The target is an AraC-type helix-turn-helix protein from an unclassified Dehalobacter, possibly a single domain of it.

Target sequence: MMSLLECFIVKINKQSSPEEIIIQMVEISKVFTHAVSVLTCKEFSIHINRALQYIKRYYAEKITLNQLARYLSLSPSYLSSQINKETHLTLAGNINKIRIEQSKDLLLNSNKPIKEIADAVGYNYQNHFNSIFKGIVGMTPLEFRKKGS

Starting nanobody, numbered sequentially along the chain: QVQLQESGGGLVQAGGSLRLSCAASERIDDLAVIGWFRQGPGKEREFAAAIRISRDRTYYADSVKGRFTISRDNDKNTVYLQMNSLKPDDTAVYYCAAIRPYRPYFSYDQSSYDYWGQGTQVTVSS

Predicted structure:
Amino acid sequence: MMSLLECFIVKINKQSSPEEIIIQMVEISKVFTHAVSVLTCKEFSIHINRALQYIKRYYAEKITLNQLARYLSLSPSYLSSQINKETHLTLAGNINKIRIEQSKDLLLNSNKPIKEIADAVGYNYQNHFNSIFKGIVGMTPLEFRKKGS
Amino acid sequence: QVQLQESGGGLVQAGGSLRLSCAASERIDDLAVIGWFRQGPGKEREFAAAIRISRDRTYYADSVKGRFTISRDNDKNTVYLQMNSLKPDDTAVYYCAAIRPYRPYFSYDQSSYDYWGQGTQVTVSS
């Protein structure tokens, strides 16, 4: 934000005519409005923000669409469509994303067996964890541990 | 903030059975794990059994597998440890413990547990 303003101040100083200054100020307003819009677009709707916070807090637990919808006072179908629309992922996809991100720290900063890390982040089966991890990260949990240690 | 109260301990003959109870001061649905640890005479505290509440998944130490069963009653906010085919080596103070769901955790690792009961004595005579 600040470096954006500094760039436009320098650009205005290069303009010599009142008409050019007005054009530049209009352009600065558009860039600033877009930057605010991008920052706001990174903030999800209130319902989806609450959904993502719930997932971030409870990712190691079983989370069902019906339970989350009840928590948010939404219908399950509406919640499912809005999650997909705003995050471009299913509920399961959002849960998996958070679980895999949380597992990286355990992989790098502990000597726990992979099976136990899978259980700790919410997976009942190591082969499922391995598959999801490889799909998101591009390598197996064991490979990730070896490269990052 | 979570209070855990064990009950059901006592003296029992080898081969007998006991049922331990752990009553929680909060809804057990708000907890991630409730588990049992035990400390025998002159020994360090060790994992016995645990249940992950939301996934209804149970965990047992090898020394108790097949003999102990952990279960829950949500209406009473209580977790039970049914101990069958008891041996003198099962003599210990049994502690109930709980984990909140705010972080990754290992159900067998006592350092993962946030809240602890005061313990109940189980004595198995020969």

All structures and binding effects here are model predictions, and experiments might show something different.

## Design 1: A32K/S54W

With A32K/S54W, predicted affinity falls far below that of the starting nanobody. Binder Ser54 in CDR2 originally fits against target Glu61 and Lys62, hydrogen bonding to the glutamate and the lysine's backbone, while Ala32 in CDR1 just grazes Glu61. The variant has no reliable pose. Both replacements are much larger, so crowding is plausible, but either could be responsible.

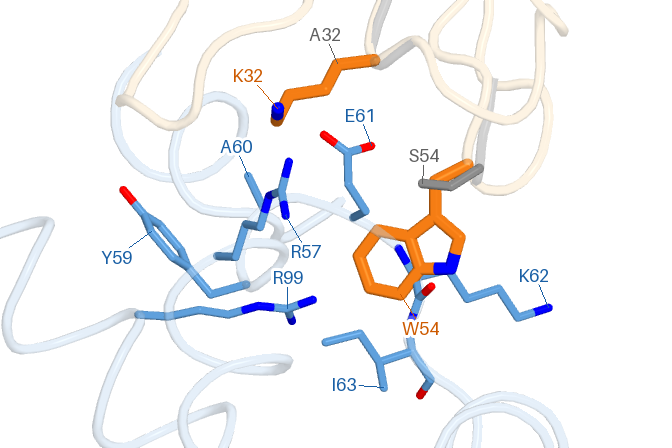
S54W and A32K laid onto the earlier pose near target Glu61 and Lys62, with old side chains gray, new ones orange and target residues blue. These views use one predicted model apiece and draw its polar contacts as dashes; the text follows the consensus of the predictions, so the two can differ.

## Design 2: F106L

F106L in CDR3 is computed to be strongly unfavorable. The binder's phenylalanine lies against target Leu106, Lys112, Glu116, Ile117 and Ala120, and with leucine the complex cannot be placed confidently. Leucine is also hydrophobic, but probably lacks the broad face needed to cover this patch.

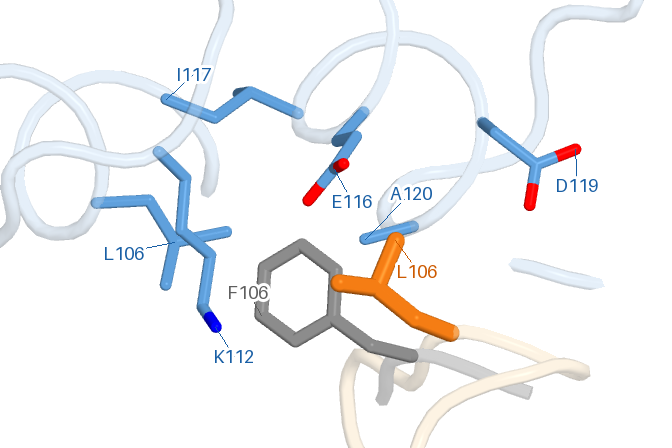
F106L beside target Leu106, Lys112, Glu116, Ile117 and Ala120.

## Design 3: R57G

The R57G variant is predicted to bind far more weakly. Binder Arg57 in CDR2 forms a salt bridge with target Asp119 and hydrogen bonds to both the side chain and backbone of Asn124. Glycine can supply none of these side-chain interactions, and no dependable pose emerges.

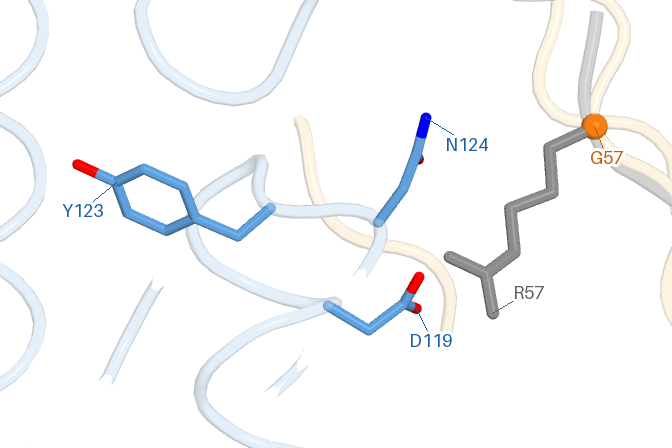
R57G overlaid on the earlier pose, near target Asp119 and Asn124.

## Design 4: R57S

Predicted affinity also drops sharply with R57S, and the pose is again uncertain. Serine can hydrogen bond, but it is uncharged and probably too short to replace arginine's links to target Asp119 and Asn124.

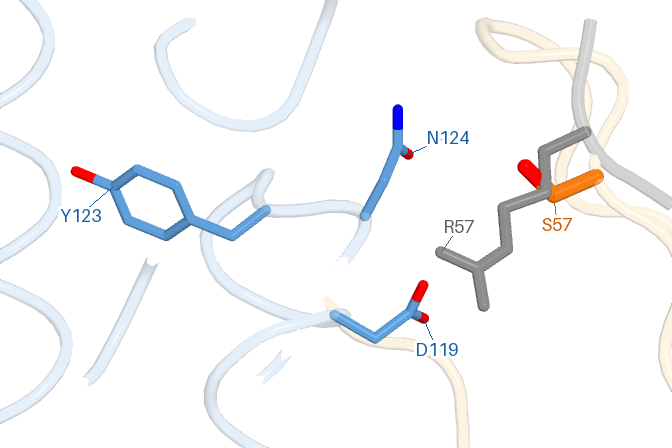
R57S with target Asp119, Tyr123 and Asn124.

## Design 5: R57Y

For R57Y, predicted affinity is much lower. Tyrosine has more reach than serine but cannot form the salt bridge to target Asp119, and the model finds no convincing pose. In the starting nanobody, the interface appears to depend on arginine's contacts.

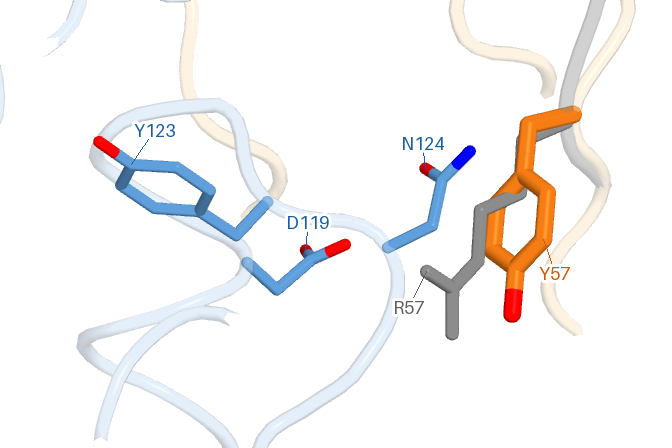
R57Y superimposed on the earlier pose, beside target Asp119 and Asn124.

## Design 6: R55V/Y108H

R55V/Y108H leaves predicted affinity about the same. At binder position 55, valine still touches target Lys62 but gives up arginine's salt bridge to Asp119 and hydrogen bonds to Asp119, Gly122 and Asn124. Binder His108 preserves tyrosine's hydrogen bond and packing with target Glu116.

New packing elsewhere may compensate, as binder Pro104 meets target Tyr59 and Val121, and binder Tyr105 rests against Glu61. The starting nanobody remains the running best.

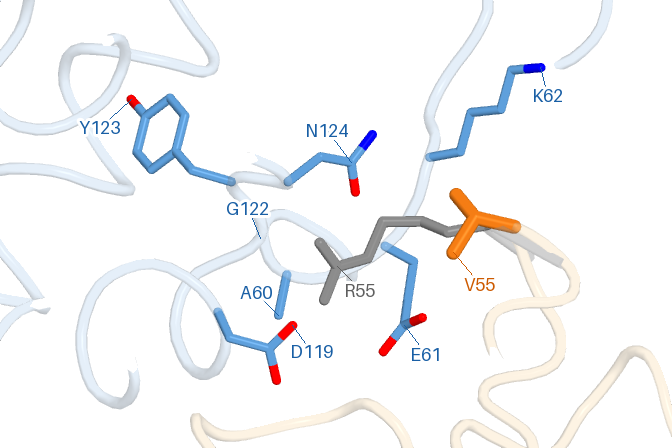
R55V among target Lys62, Asp119, Gly122 and Asn124.

## Design 7: A32H

A32H is computed to be highly unfavorable. The binder's alanine makes only glancing contact with target Glu61, yet histidine leaves the complex without a trustworthy pose. Since there is little contact to lose, the likelier problem is a lack of room for the ring.

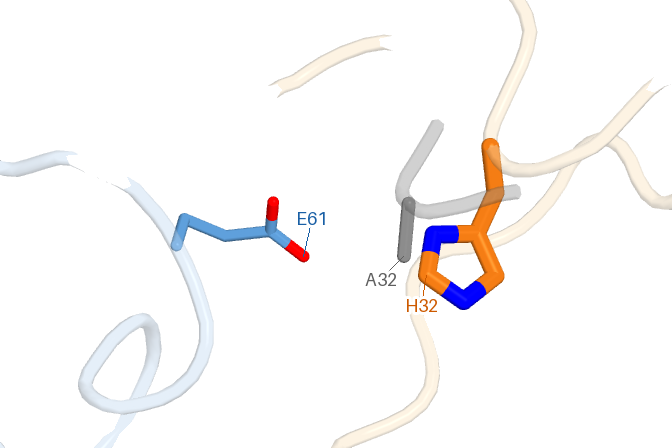
A32H next to target Glu61.

## Design 8: S54G

With S54G, the nanobody is predicted to bind more weakly. Glycine only brushes target Glu61 and Lys62, losing serine's hydrogen bonds and packing, and binder Pro101 also slips off Glu61. Binder Arg52 and Arg55 each pick up a contact, apparently too little to compensate. A side chain that engages Glu61 seems useful here.

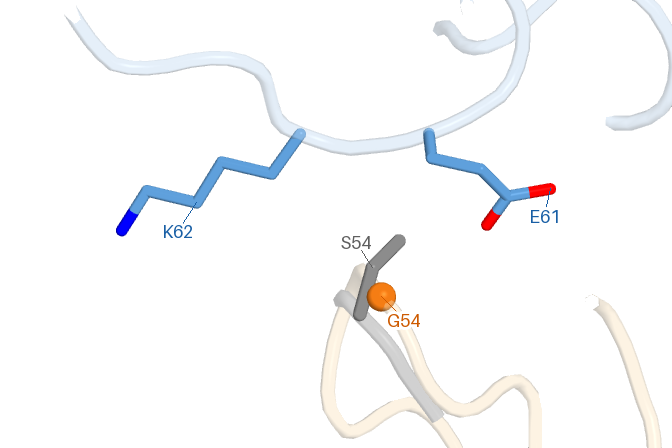
S54G beside target Glu61 and Lys62.

## Design 9: S107V

Predicted affinity rises sharply with S107V in CDR3. The binder's serine has no stable target contact, and valine only skims target Asp119, while binder Tyr108 loses its hydrogen bond and packing with Glu116. These contacts do not explain the gain. One possibility is that the branched valine steadies the loop next to binder Phe106. This design becomes the running best.

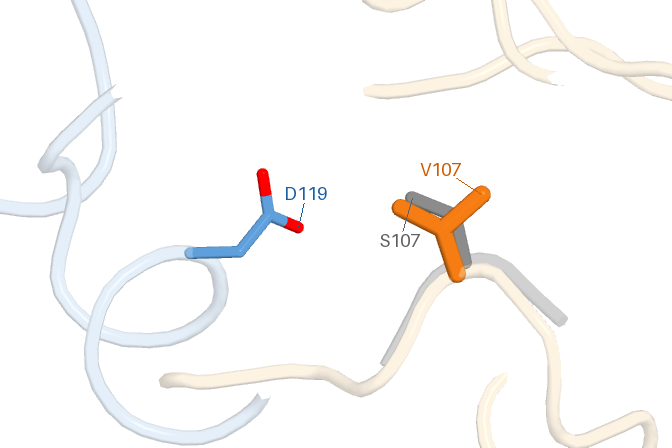
S107V near target Asp119.

## Design 10: R57K/Y102G

Adding R57K/Y102G is computed to be favorable. Binder Lys57 keeps the salt bridge to target Asp119 and the hydrogen bond to Asn124's backbone, though not arginine's other contacts with Asn124. In CDR3, Tyr102 rested on target Arg57, whereas glycine only grazes that residue and Tyr58.

Binder Arg55 also gains a hydrogen bond to Asn124 and is no longer near the like charge of target Arg99, while binder Pro104 loses contact with Ala120. Neither change can be credited alone, and both join S107V in the running best.

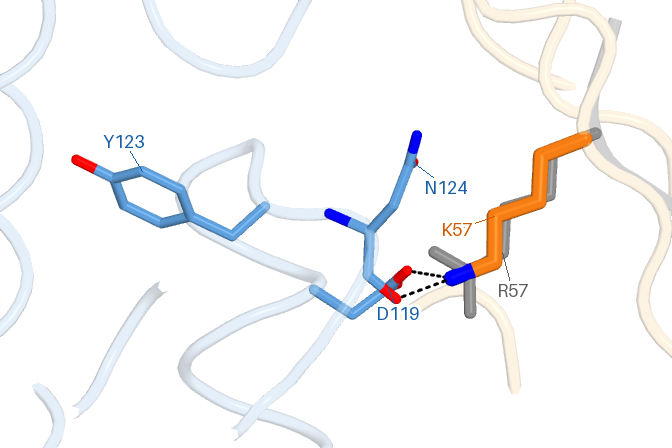
R57K with target Asp119, Tyr123 and Asn124.

## Design 11: D30S/I99A

With D30S/I99A, predicted affinity is higher again. Neither binder position, 30 in CDR1 or 99 in CDR3, touches the target consistently before or after, so the effect is presumably indirect, perhaps through loop shape or overall charge.

Binder Pro104 gains packing against target Leu106 and Ala120. Binder Arg55 trades contacts with target Lys62 and Gly122 for a hydrogen bond to Ala60's backbone, and binder Arg52 loses one to Asp119's backbone. Both changes are carried forward.

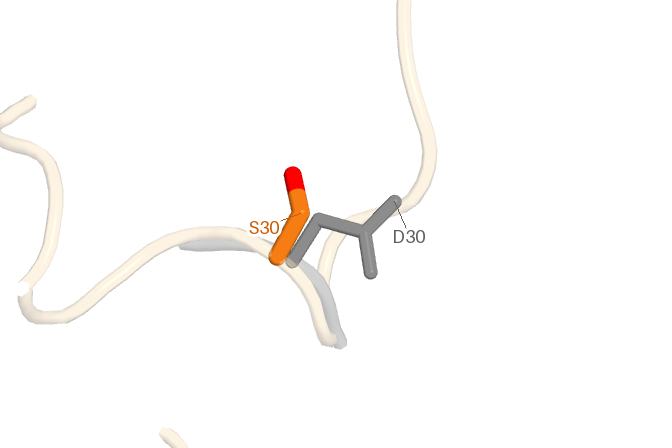
D30S, with no target residue close enough to be drawn.

## Design 12: K57Y

K57Y is predicted to bind about as tightly as the running best. Tyrosine lies against target Asn124, giving up lysine's hydrogen bond there and its salt bridge to Asp119. The same residue was very costly in design 5, so the changes accumulated since may have made the interface less dependent on this position. Lys57 stays.

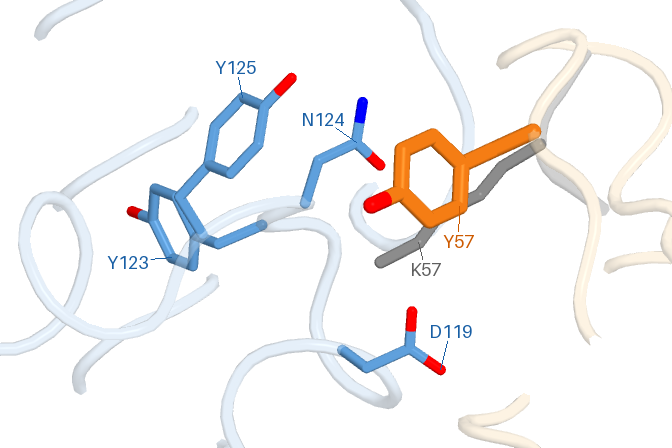
K57Y near target Asp119, Asn124 and Tyr125.

## Design 13: A32K

Predicted affinity falls steeply with A32K alone. Lysine presses against target Tyr58 and Glu61, where alanine hardly reached Glu61, but forms no salt bridge with the glutamate. More contact is not necessarily better. Together with A32H, this suggests that binder position 32 has little room to spare.

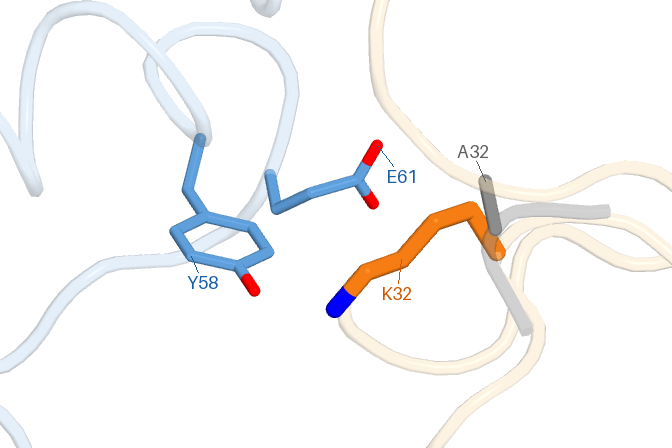
A32K against target Tyr58 and Glu61.

## Design 14: G102Y/F106L

The G102Y/F106L pair is computed to be very unfavorable. Binder Tyr102 regains its packing on target Arg57. At binder position 106, leucine still meets target Lys112 and Glu116 but loses the hydrophobic Leu106, Ile117 and Ala120. Binder Arg55 also drops its hydrogen bond to Ala60's backbone. Design 2 makes F106L the likely main cause, although G102Y may contribute.

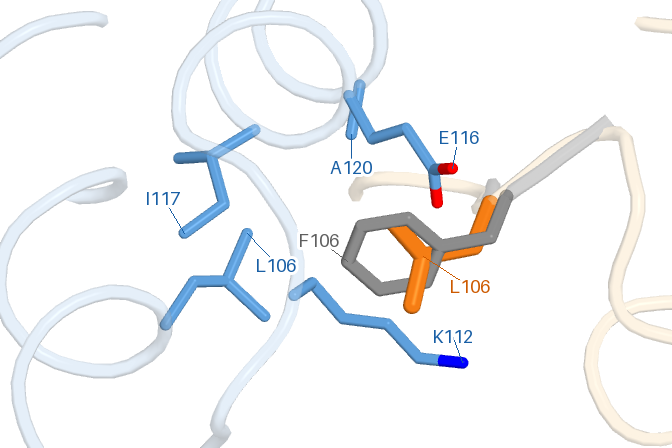
F106L with target Leu106, Lys112, Glu116, Ile117 and Ala120.

## Design 15: D109E

D109E in CDR3 has little effect on predicted affinity. Glutamate keeps aspartate's salt bridge to target Lys112, whose flexible side chain can probably accommodate either length. The running best retains Asp109.

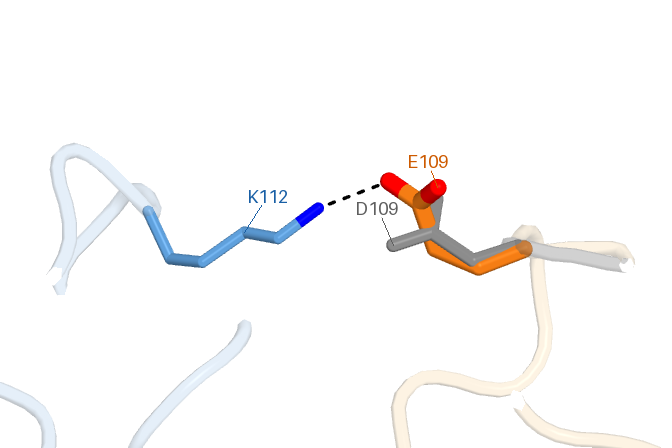
D109E beside target Lys112.

## Design 16: S54Q/Y105T

Predicted affinity holds roughly steady with S54Q/Y105T. Binder Gln54 packs against target Glu61 but lacks serine's hydrogen bonds and its contact with Lys62, and binder Arg55 loses its bond to Ala60's backbone. At binder position 105, threonine only brushes target Ala120, as tyrosine did.

Packing on Glu61 may be what separates glutamine from the glycine of design 8, though the paired change and different background leave this uncertain. Neither change is kept.

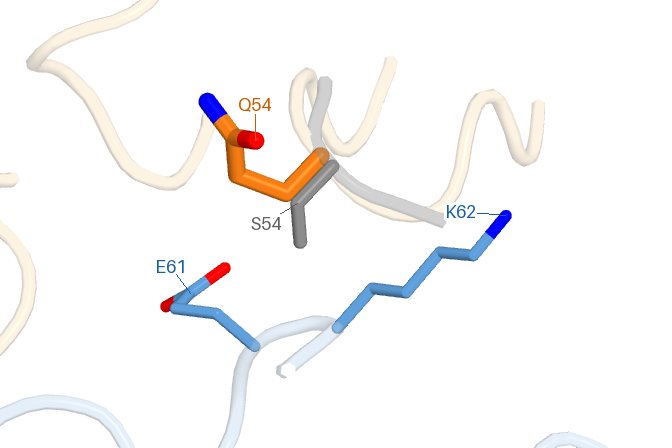
S54Q next to target Glu61 and Lys62.

## Design 17: A32G/Y59F

A32G/Y59F is computed to be about neutral. Binder Gly32 grazes target Glu61 as alanine did, consistent with a preference for small residues. In CDR2, Phe59 keeps its ring against target Asp119 but lacks tyrosine's hydrogen-bonding hydroxyl. Added packing from binder Arg55, Lys57 and Pro104 may offset that loss. The running best is unchanged.

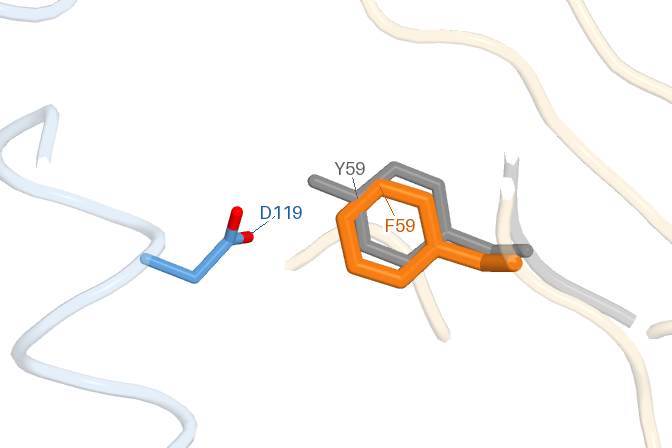
Y59F against target Asp119.

## Design 18: D109E/D114E

For D109E/D114E, predicted affinity is essentially unchanged. Binder Glu109 again pairs with target Lys112, and binder position 114 makes no lasting target contact with either acid. Both changes preserve charge, and neither is adopted.

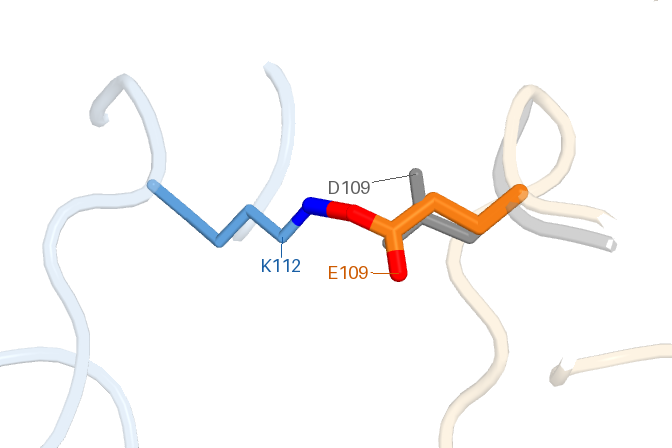
D109E with target Lys112.

## What the predictions favor

The best design overall is design 11, which carries D30S/R57K/I99A/Y102G/S107V. It has a confidently modelled interface and is predicted to bind far more tightly than the starting nanobody.

Final sequence: QVQLQESGGGLVQAGGSLRLSCAASERIDSLAVIGWFRQGPGKEREFAAAIRISRDKTYYADSVKGRFTISRDNDKNTVYLQMNSLKPDDTAVYYCAAARPGRPYFVYDQSSYDYWGQGTQVTVSS

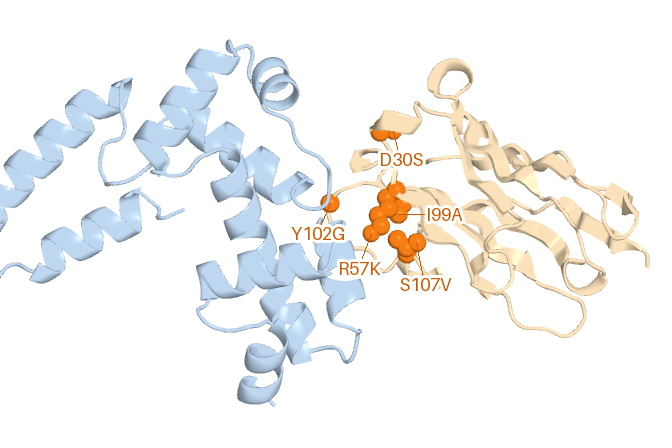
The whole final complex, with the target pale blue, the binder pale orange and side chains that differ from the start as orange spheres.

The predictions favor a large aromatic side chain at binder position 106, covering the target patch around Leu106, Ile117 and Ala120, with binder Pro104 alongside. Target Asp119 is the polar hub, met by binder Arg52, Arg55, Lys57 and Tyr59, although some of these bonds can be given up in certain combinations. A positive residue is the safest choice at binder position 57. Either acid at binder position 109 suits target Lys112, and Ser54 fits well against target Glu61 and Lys62.

Away from the main contacts, the predictions favor Val107 and, as pairs, Lys57 with Gly102 and Ser30 with Ala99. They argue against bulk at binder position 32, glycine at 54, leucine at 106, and removing the charge at 57 from the starting nanobody.